# Fitting a minibinder to a PqqD family protein

The surface this binder covers has two parts: a set of β-strands and the helices beside them, with both oily and charged side chains on display. It belongs to a PqqD family protein from Alicyclobacillus herbarius. The binder is an 89-residue miniprotein that approaches with a loop, a strand and two helices.

Target sequence: MILYCRSRDVEAVEMDGEWLILHTRHFTVTRLNEAGGWIWDQLRQPRSALDLAADLATVYEVSTTQALSDVGAFLAQLQAAELIEAVG

Starting binder: MKKIDISENDDRIFLELEIHEPENPEEIIEFLEEVLEKYIKKKSKPEQLRQLVRAFRRLFDKLEEARGDDEDDEKVEKQFDELEKEFLN

Predicted structure:
Amino acid sequence: MILYCRSRDVEAVEMDGEWLILHTRHFTVTRLNEAGGWIWDQLRQPRSALDLAADLATVYEVSTTQALSDVGAFLAQLQAAELIEAVG
Amino acid sequence: MKKIDISENDDRIFLELEIHEPENPEEIIEFLEEVLEKYIKKKSKPEQLRQLVRAFRRLFDKLEEARGDDEDDEKVEKQFDELEKEFLN
Repeated sequence: MILYCRSRDVEAVEMDGEWLILHTRHFTVTRLNEAGGWIWDQLRQPRSALDLAADLATVYEVSTTQALSDVGAFLAQLQAAELIEAVG
Repeated sequence: MKKIDISENDDRIFLELEIHEPENPEEIIEFLEEVLEKYIKKKSKPEQLRQLVRAFRRLFDKLEEARGDDEDDEKVEKQFDELEKEFLN
């Protein structure tokens, strides 16, 4: 089971439900939409894609299948931007 | 009950790269100004705005350290101070 955690090289600022993530080694600034910010907030501790999707499906009233697809795609984007890392 | 409208485009949960490896540090300050104007119009709390400015200052400092270019530090620190004065006071 793959867990994801935030990179150690980022600073994040929440602004009214949106998040700005500053990567201090690659010098990027990335904006997350409201749902992306919600996922980022859950990653305060390591989480699996399956656990995130289950929670997302409950909070946003979407099917578990759709939630897993969306979470998986978003985690891949975060990982490609080096904002999160896979652990274990 | 509130729902995210995730069906309007191909990506329902997304990130958007706003700055990528700026050519000069002033790009960081210019973007910070845009963001400050946006969130002041949204009535964000002053504490959030101060945290935003501090985060951008740290990013700026790290970029200058990585490039080894310190000649304009006083000018740029003045720019950050002016933004804080204009938007947070």

All structures and binding effects here are model predictions, not experimental findings. Each round makes one edit to the binder and compares it with the reference, the best design so far.

## The binder's strand and the loop before it

Round 1. What does H20Y, in the binder's strand, do to the starting design?

Prediction: The binder is more likely to bind, by the model, and H20Y enters the reference. H20 only grazes target F27 and T28, whereas Y20 forms a backbone hydrogen bond with target V29. The pose shifts too: binder I13 reaches target L56 and Y60, binder L15 reaches target A35, and binder I4 leaves target A35 and Y60. Tyrosine is well suited to β-strands, so the gain may come from a better alignment of the whole segment.

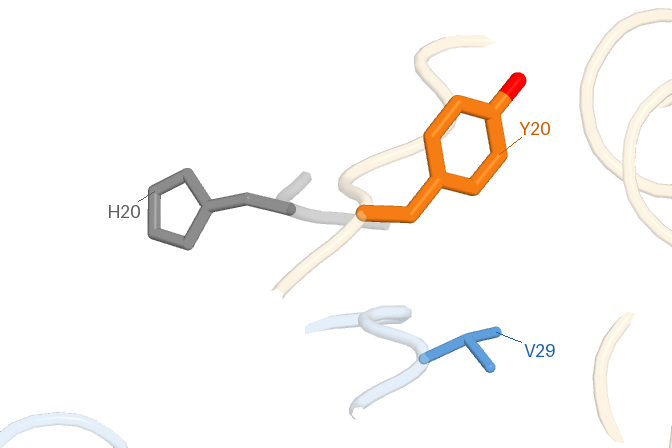
H20Y near target V29, with the old binder laid onto the new pose, the old side chain gray, the new one orange and target residues blue. Throughout, dashed lines are the polar contacts of just the one model drawn; the description keeps to bonds found in a majority of the models.

Round 2. How does R12K, in the binder's loop, compare?

Prediction: The model finds binding about as likely, so the reference stays. R12 rests against target Q66 and forms a salt bridge with target D70. Lysine keeps the first contact and loses the second, which suggests that this bridge contributes little.

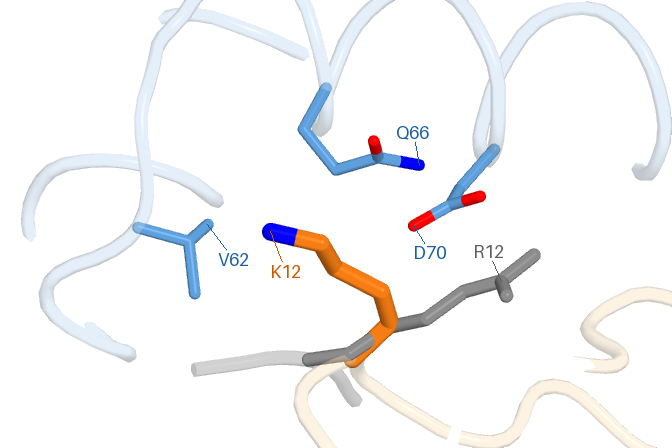
R12K with target V62, Q66 and D70.

## The binder's helices

Round 3. What follows from F56Y in the second helix?

Prediction: This variant is less likely to bind, by the model, and is dropped. Both rings lie against target L22 and V29, so the contacts do not explain the loss. One possibility is that tyrosine's hydroxyl sits in an oily patch without a hydrogen-bond partner.

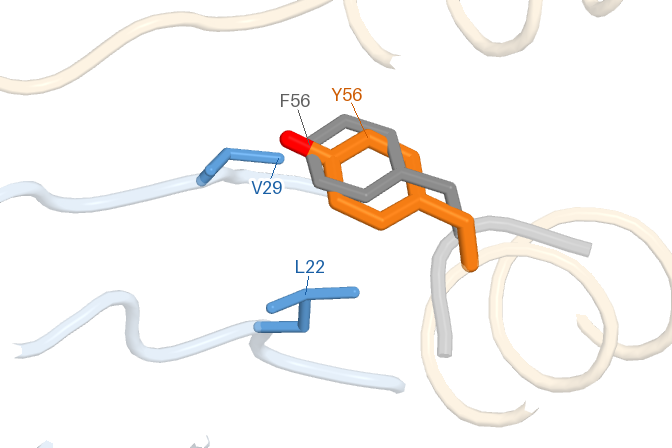
F56Y with target L22 and V29.

Round 4. What about L52F, one turn earlier in that helix?

Prediction: The modelled chance of binding hardly moves, and L52 stays. Leucine touches target V13 and M15. In a shifted pose, phenylalanine meets target E11, A12, V13 and L20, while binder K38 loses its salt bridge to target E18. The site seems to accept a larger hydrophobic group, with gains and losses cancelling.

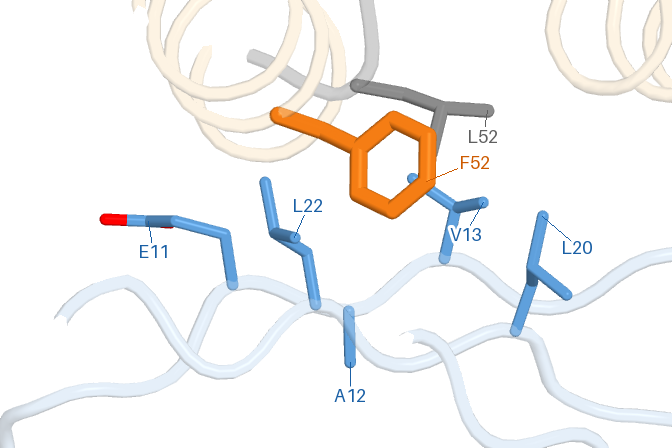
L52F with target E11, A12, V13, L20 and L22, the old binder laid onto the new pose.

Round 5. Does reversing a charge in the first helix, with K42E, matter?

Prediction: Binding is no more or less likely in the model, and the edit is not kept. K42 only brushes target D16, and E42 lies near the like charge of target E18. Any repulsion appears mild, perhaps because water screens it.

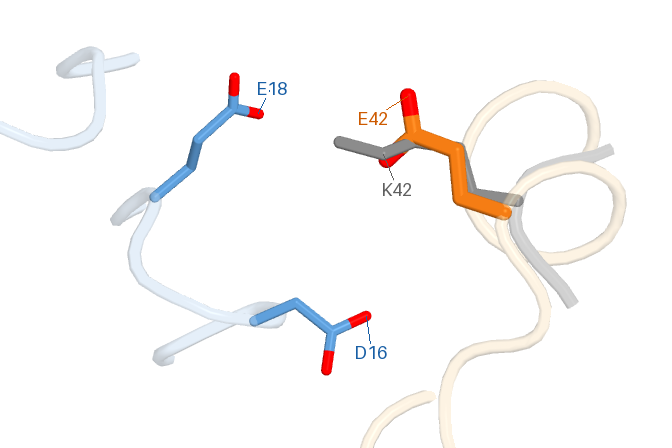
K42E with target D16 and E18.

## Loop, strand and second helix

Round 6. What happens when R12N makes this loop position neutral?

Prediction: The variant is about as likely to bind as the reference, which keeps R12. The shorter asparagine gives up the salt bridge to target D70 and only skims target V62 and Q66. As with lysine, the bridge looks dispensable.

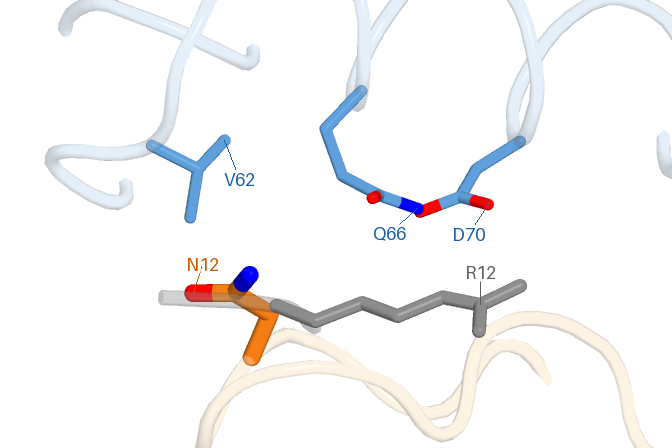
R12N with target V62, Q66 and D70.

Round 7. How does E21K, a charge reversal in the strand, fare?

Prediction: The model sees no real difference in the likelihood of binding, and E21 stays. Both side chains touch target T28, and lysine adds a hydrogen bond to the backbone of target H26. That bond may be worth little because it requires holding a flexible chain still.

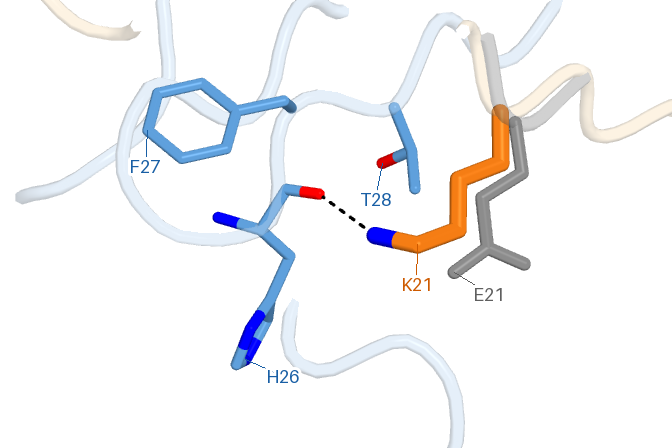
E21K with target H26, F27 and T28.

Round 8. What does moving a side-chain branch, with L17I in the strand, do?

Prediction: Binding remains about equally likely by the model, so leucine is retained. L17 reaches target T30 and the helical residues F74, Q77 and L78. Isoleucine keeps T30 but trades the helix for target L32, apparently an even exchange of hydrophobic contact.

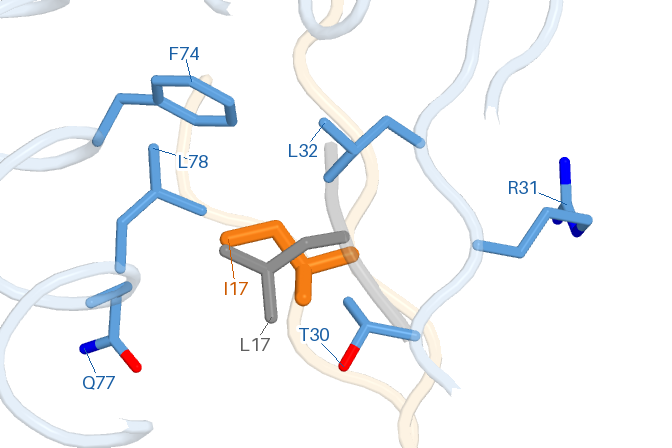
L17I with target T30, L32, F74, Q77 and L78.

Round 9. What is the effect of L52K in the second helix?

Prediction: By the model, this binder is far less likely to bind, and it is discarded. Leucine's contacts with target V13 and M15 give way to a salt bridge with target E14 and a hydrogen bond to its backbone. Binder Y39 and S44 also lose their hydrogen bonds to target E18 and D16, respectively. Since phenylalanine is tolerated here, the likely lesson is that this site needs a hydrophobic group, and new polar bonds do not make up for its loss.

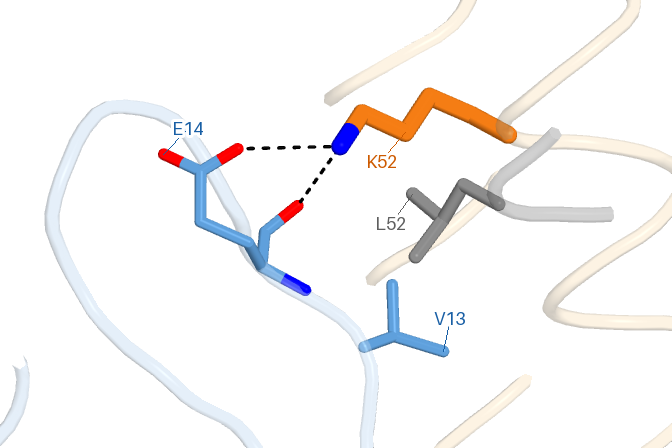
L52K with target V13 and E14, the old binder laid onto the new pose.

Round 10. And L63Q, farther along the same helix?

Prediction: The computed likelihood of binding is essentially unchanged, and L63 stays. Glutamine lies against target F27 as leucine does. This position may be exposed enough for the amide to stay in water while its carbon stem touches the ring.

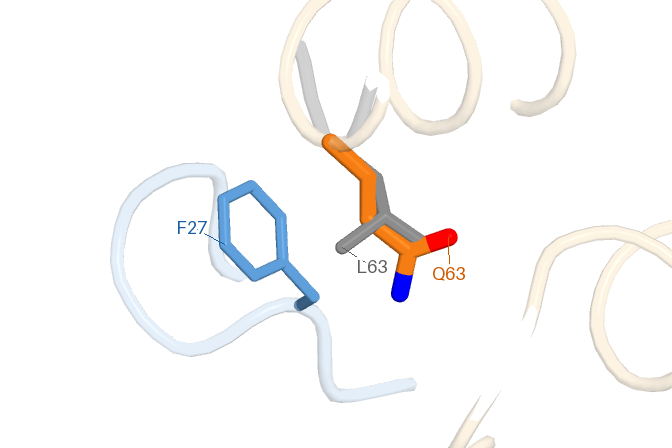
L63Q with target F27.

## Around target R31, F74 and F27

Round 11. Does shortening a binder strand residue, with E18D, change anything?

Prediction: The binder is about as likely to bind in the model, and the reference is unaltered. Aspartate loses glutamate's salt bridge to target R31 but keeps the backbone hydrogen bond with that residue. The backbone pairing probably matters more than the charge pair.

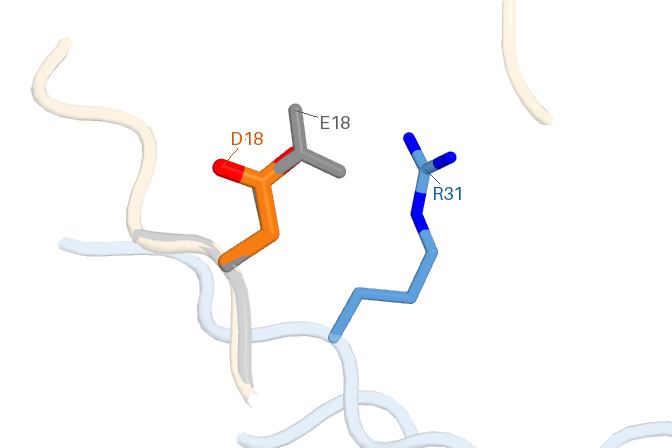
Binder E18D with target R31.

Round 12. How does L15F, in the binder's loop, turn out?

Prediction: It leaves binding about as likely as before, and is not carried forward. L15 sits among target A35, D70, V71 and F74. The ring keeps these neighbours and extends to target G36, I39 and L56, while binder I13 loses touch with target A35. The pocket evidently has room, but filling more of it brings no clear predicted benefit.

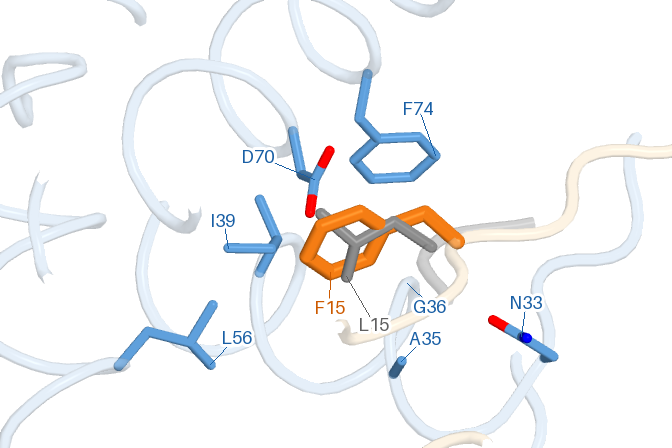
L15F with target A35, G36, I39, L56, D70 and F74.

Round 13. What comes of A66V in the second helix?

Prediction: The model rates the two designs about equally likely to bind, so A66 remains. Either residue touches target F27, and valine's extra methyl groups find no new partner.

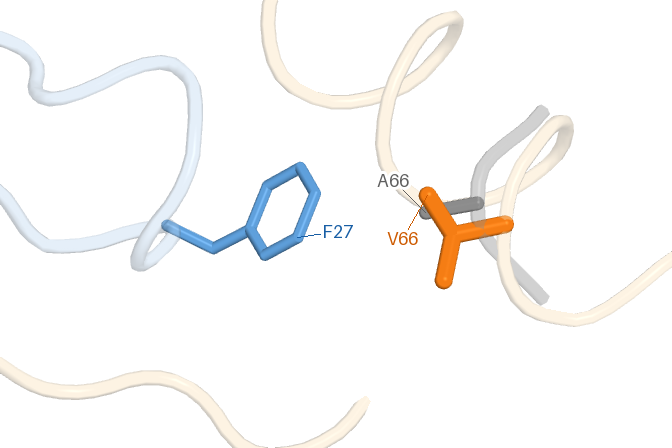
A66V with target F27.

Round 14. What does P22L, in the binder's strand, do?

Prediction: The model makes this design more likely to bind, and it becomes the reference, carrying both H20Y and P22L. Proline makes only glancing contact with target F27. Leucine forms a backbone hydrogen bond with F27 and lays its side chain against target V29, while binder Y20 gains contact with target R31. Proline has no backbone NH to donate, so replacing it plausibly lets the strand pairing run farther. The added hydrophobic contact may help as well.

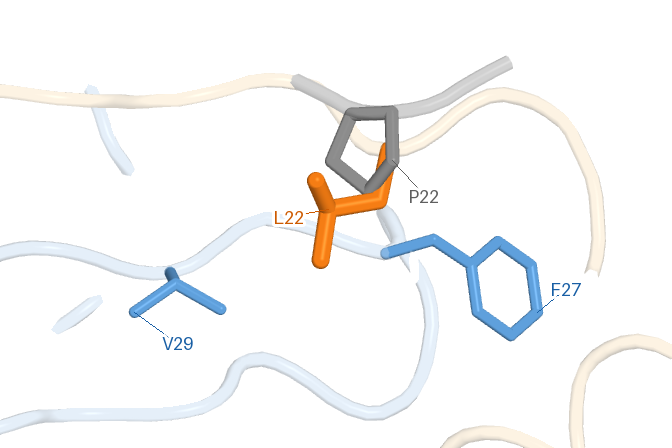
Binder P22L with target F27 and V29.

Round 15. What happens when E16G removes a side chain just before the strand?

Prediction: Modelled binding is neither more nor less likely, and E16 is kept. Glycine loses glutamate's close packing against target N33 but preserves the backbone hydrogen bonding to it. The main chain seems to do the work here.

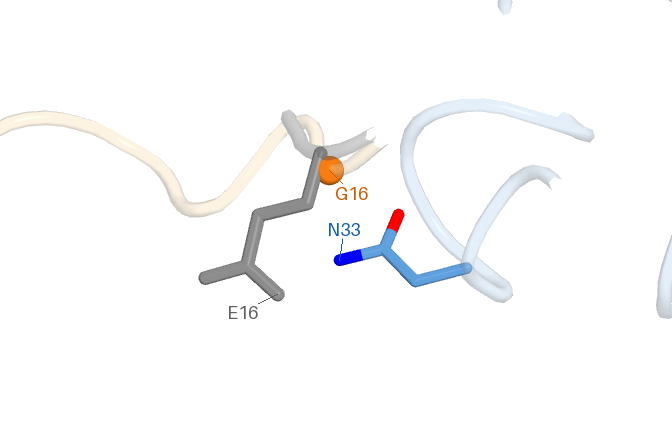
E16G with target N33.

Round 16. How does L63M, in the second helix, compare?

Prediction: The chance of binding is much the same by the model, and leucine stays. Methionine also rests on target F27. Together with the glutamine variant, this suggests a permissive position.

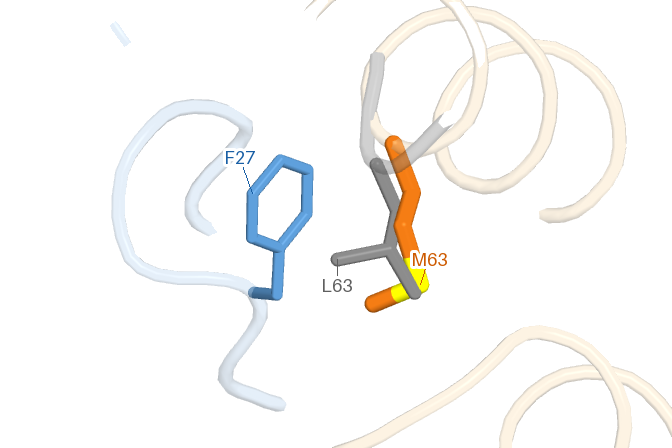
L63M with target F27.

## Around target E14 to E18

Round 17. What does K42R do in the binder's first helix?

Prediction: The variant is about as likely to bind, by the model, and is not adopted. Lysine lies at the fringe of target D16 and E18, while arginine forms a salt bridge with target E18. Neither this attraction nor the repulsion from K42E registers, so charge at this position appears unimportant.

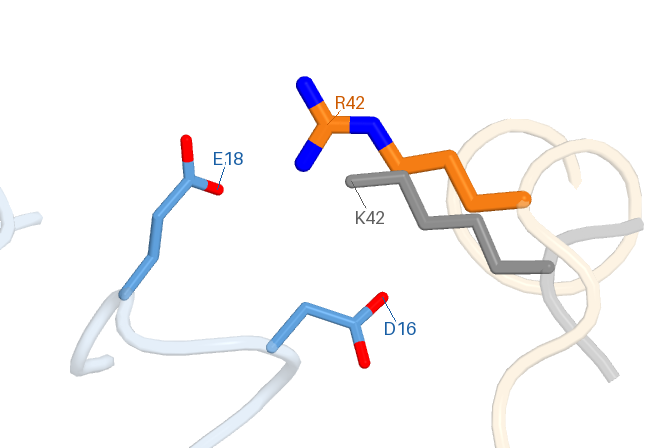
K42R with target D16 and E18.

Round 18. What is the result of Q48K in the second helix?

Prediction: The likelihood of binding stays level in the model, and the reference keeps Q48. Both residues touch target M15 and hydrogen-bond to the backbone of target E14. Lysine adds a salt bridge with E14, whose benefit may be offset by the cost of pulling the charges away from water.

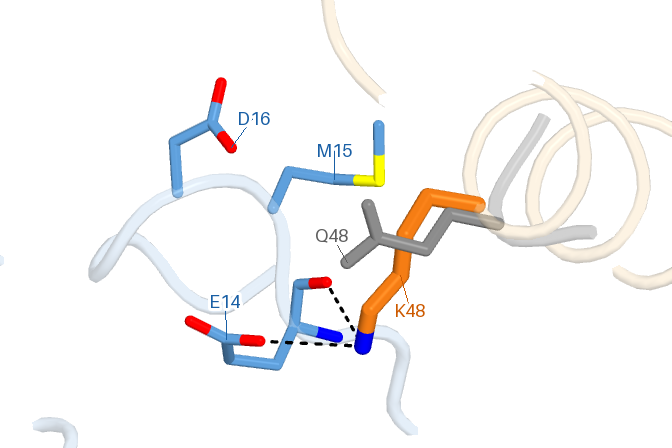
Q48K with target E14, M15 and D16.

## The whole interface

The best design carries H20Y and P22L. By the model it is far more likely to bind than the starting binder, and its interface is predicted with confidence.

Final binder: MKKIDISENDDRIFLELEIYELENPEEIIEFLEEVLEKYIKKKSKPEQLRQLVRAFRRLFDKLEEARGDDEDDEKVEKQFDELEKEFLN

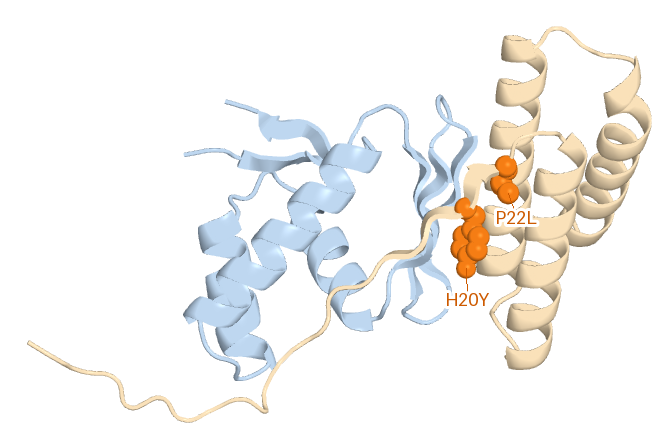
The final complex, with the target pale blue, the binder pale orange and the side chains that differ from the start shown as orange spheres.

The predictions favor, above all, a binder strand that pairs along the target's exposed strand edge. Binder E16, E18, Y20 and L22 make backbone hydrogen bonds with target N33, R31, V29 and F27, respectively. Tyrosine is preferred to histidine at binder position 20, and leucine to proline at 22, while positions 16 and 18 tolerate smaller residues.

Hydrophobic side chains flank this pairing. On one side, binder L15 and L17 meet the target's helices around F74, and phenylalanine at 15 or isoleucine at 17 serves about as well. On the other, binder position 52 needs an oily group, leucine or phenylalanine, against target V13, and position 56 favors phenylalanine against target L22 and V29. Binder positions 63 and 66, beside target F27, accept every substitution tried.

Adding or removing salt bridges at binder positions 12, 18, 42 and 48 makes little predicted difference. What the model disfavors is proline where the strand could keep pairing, a hydroxyl on the ring at binder position 56 and, most strongly, lysine in place of the hydrophobic side chain at 52.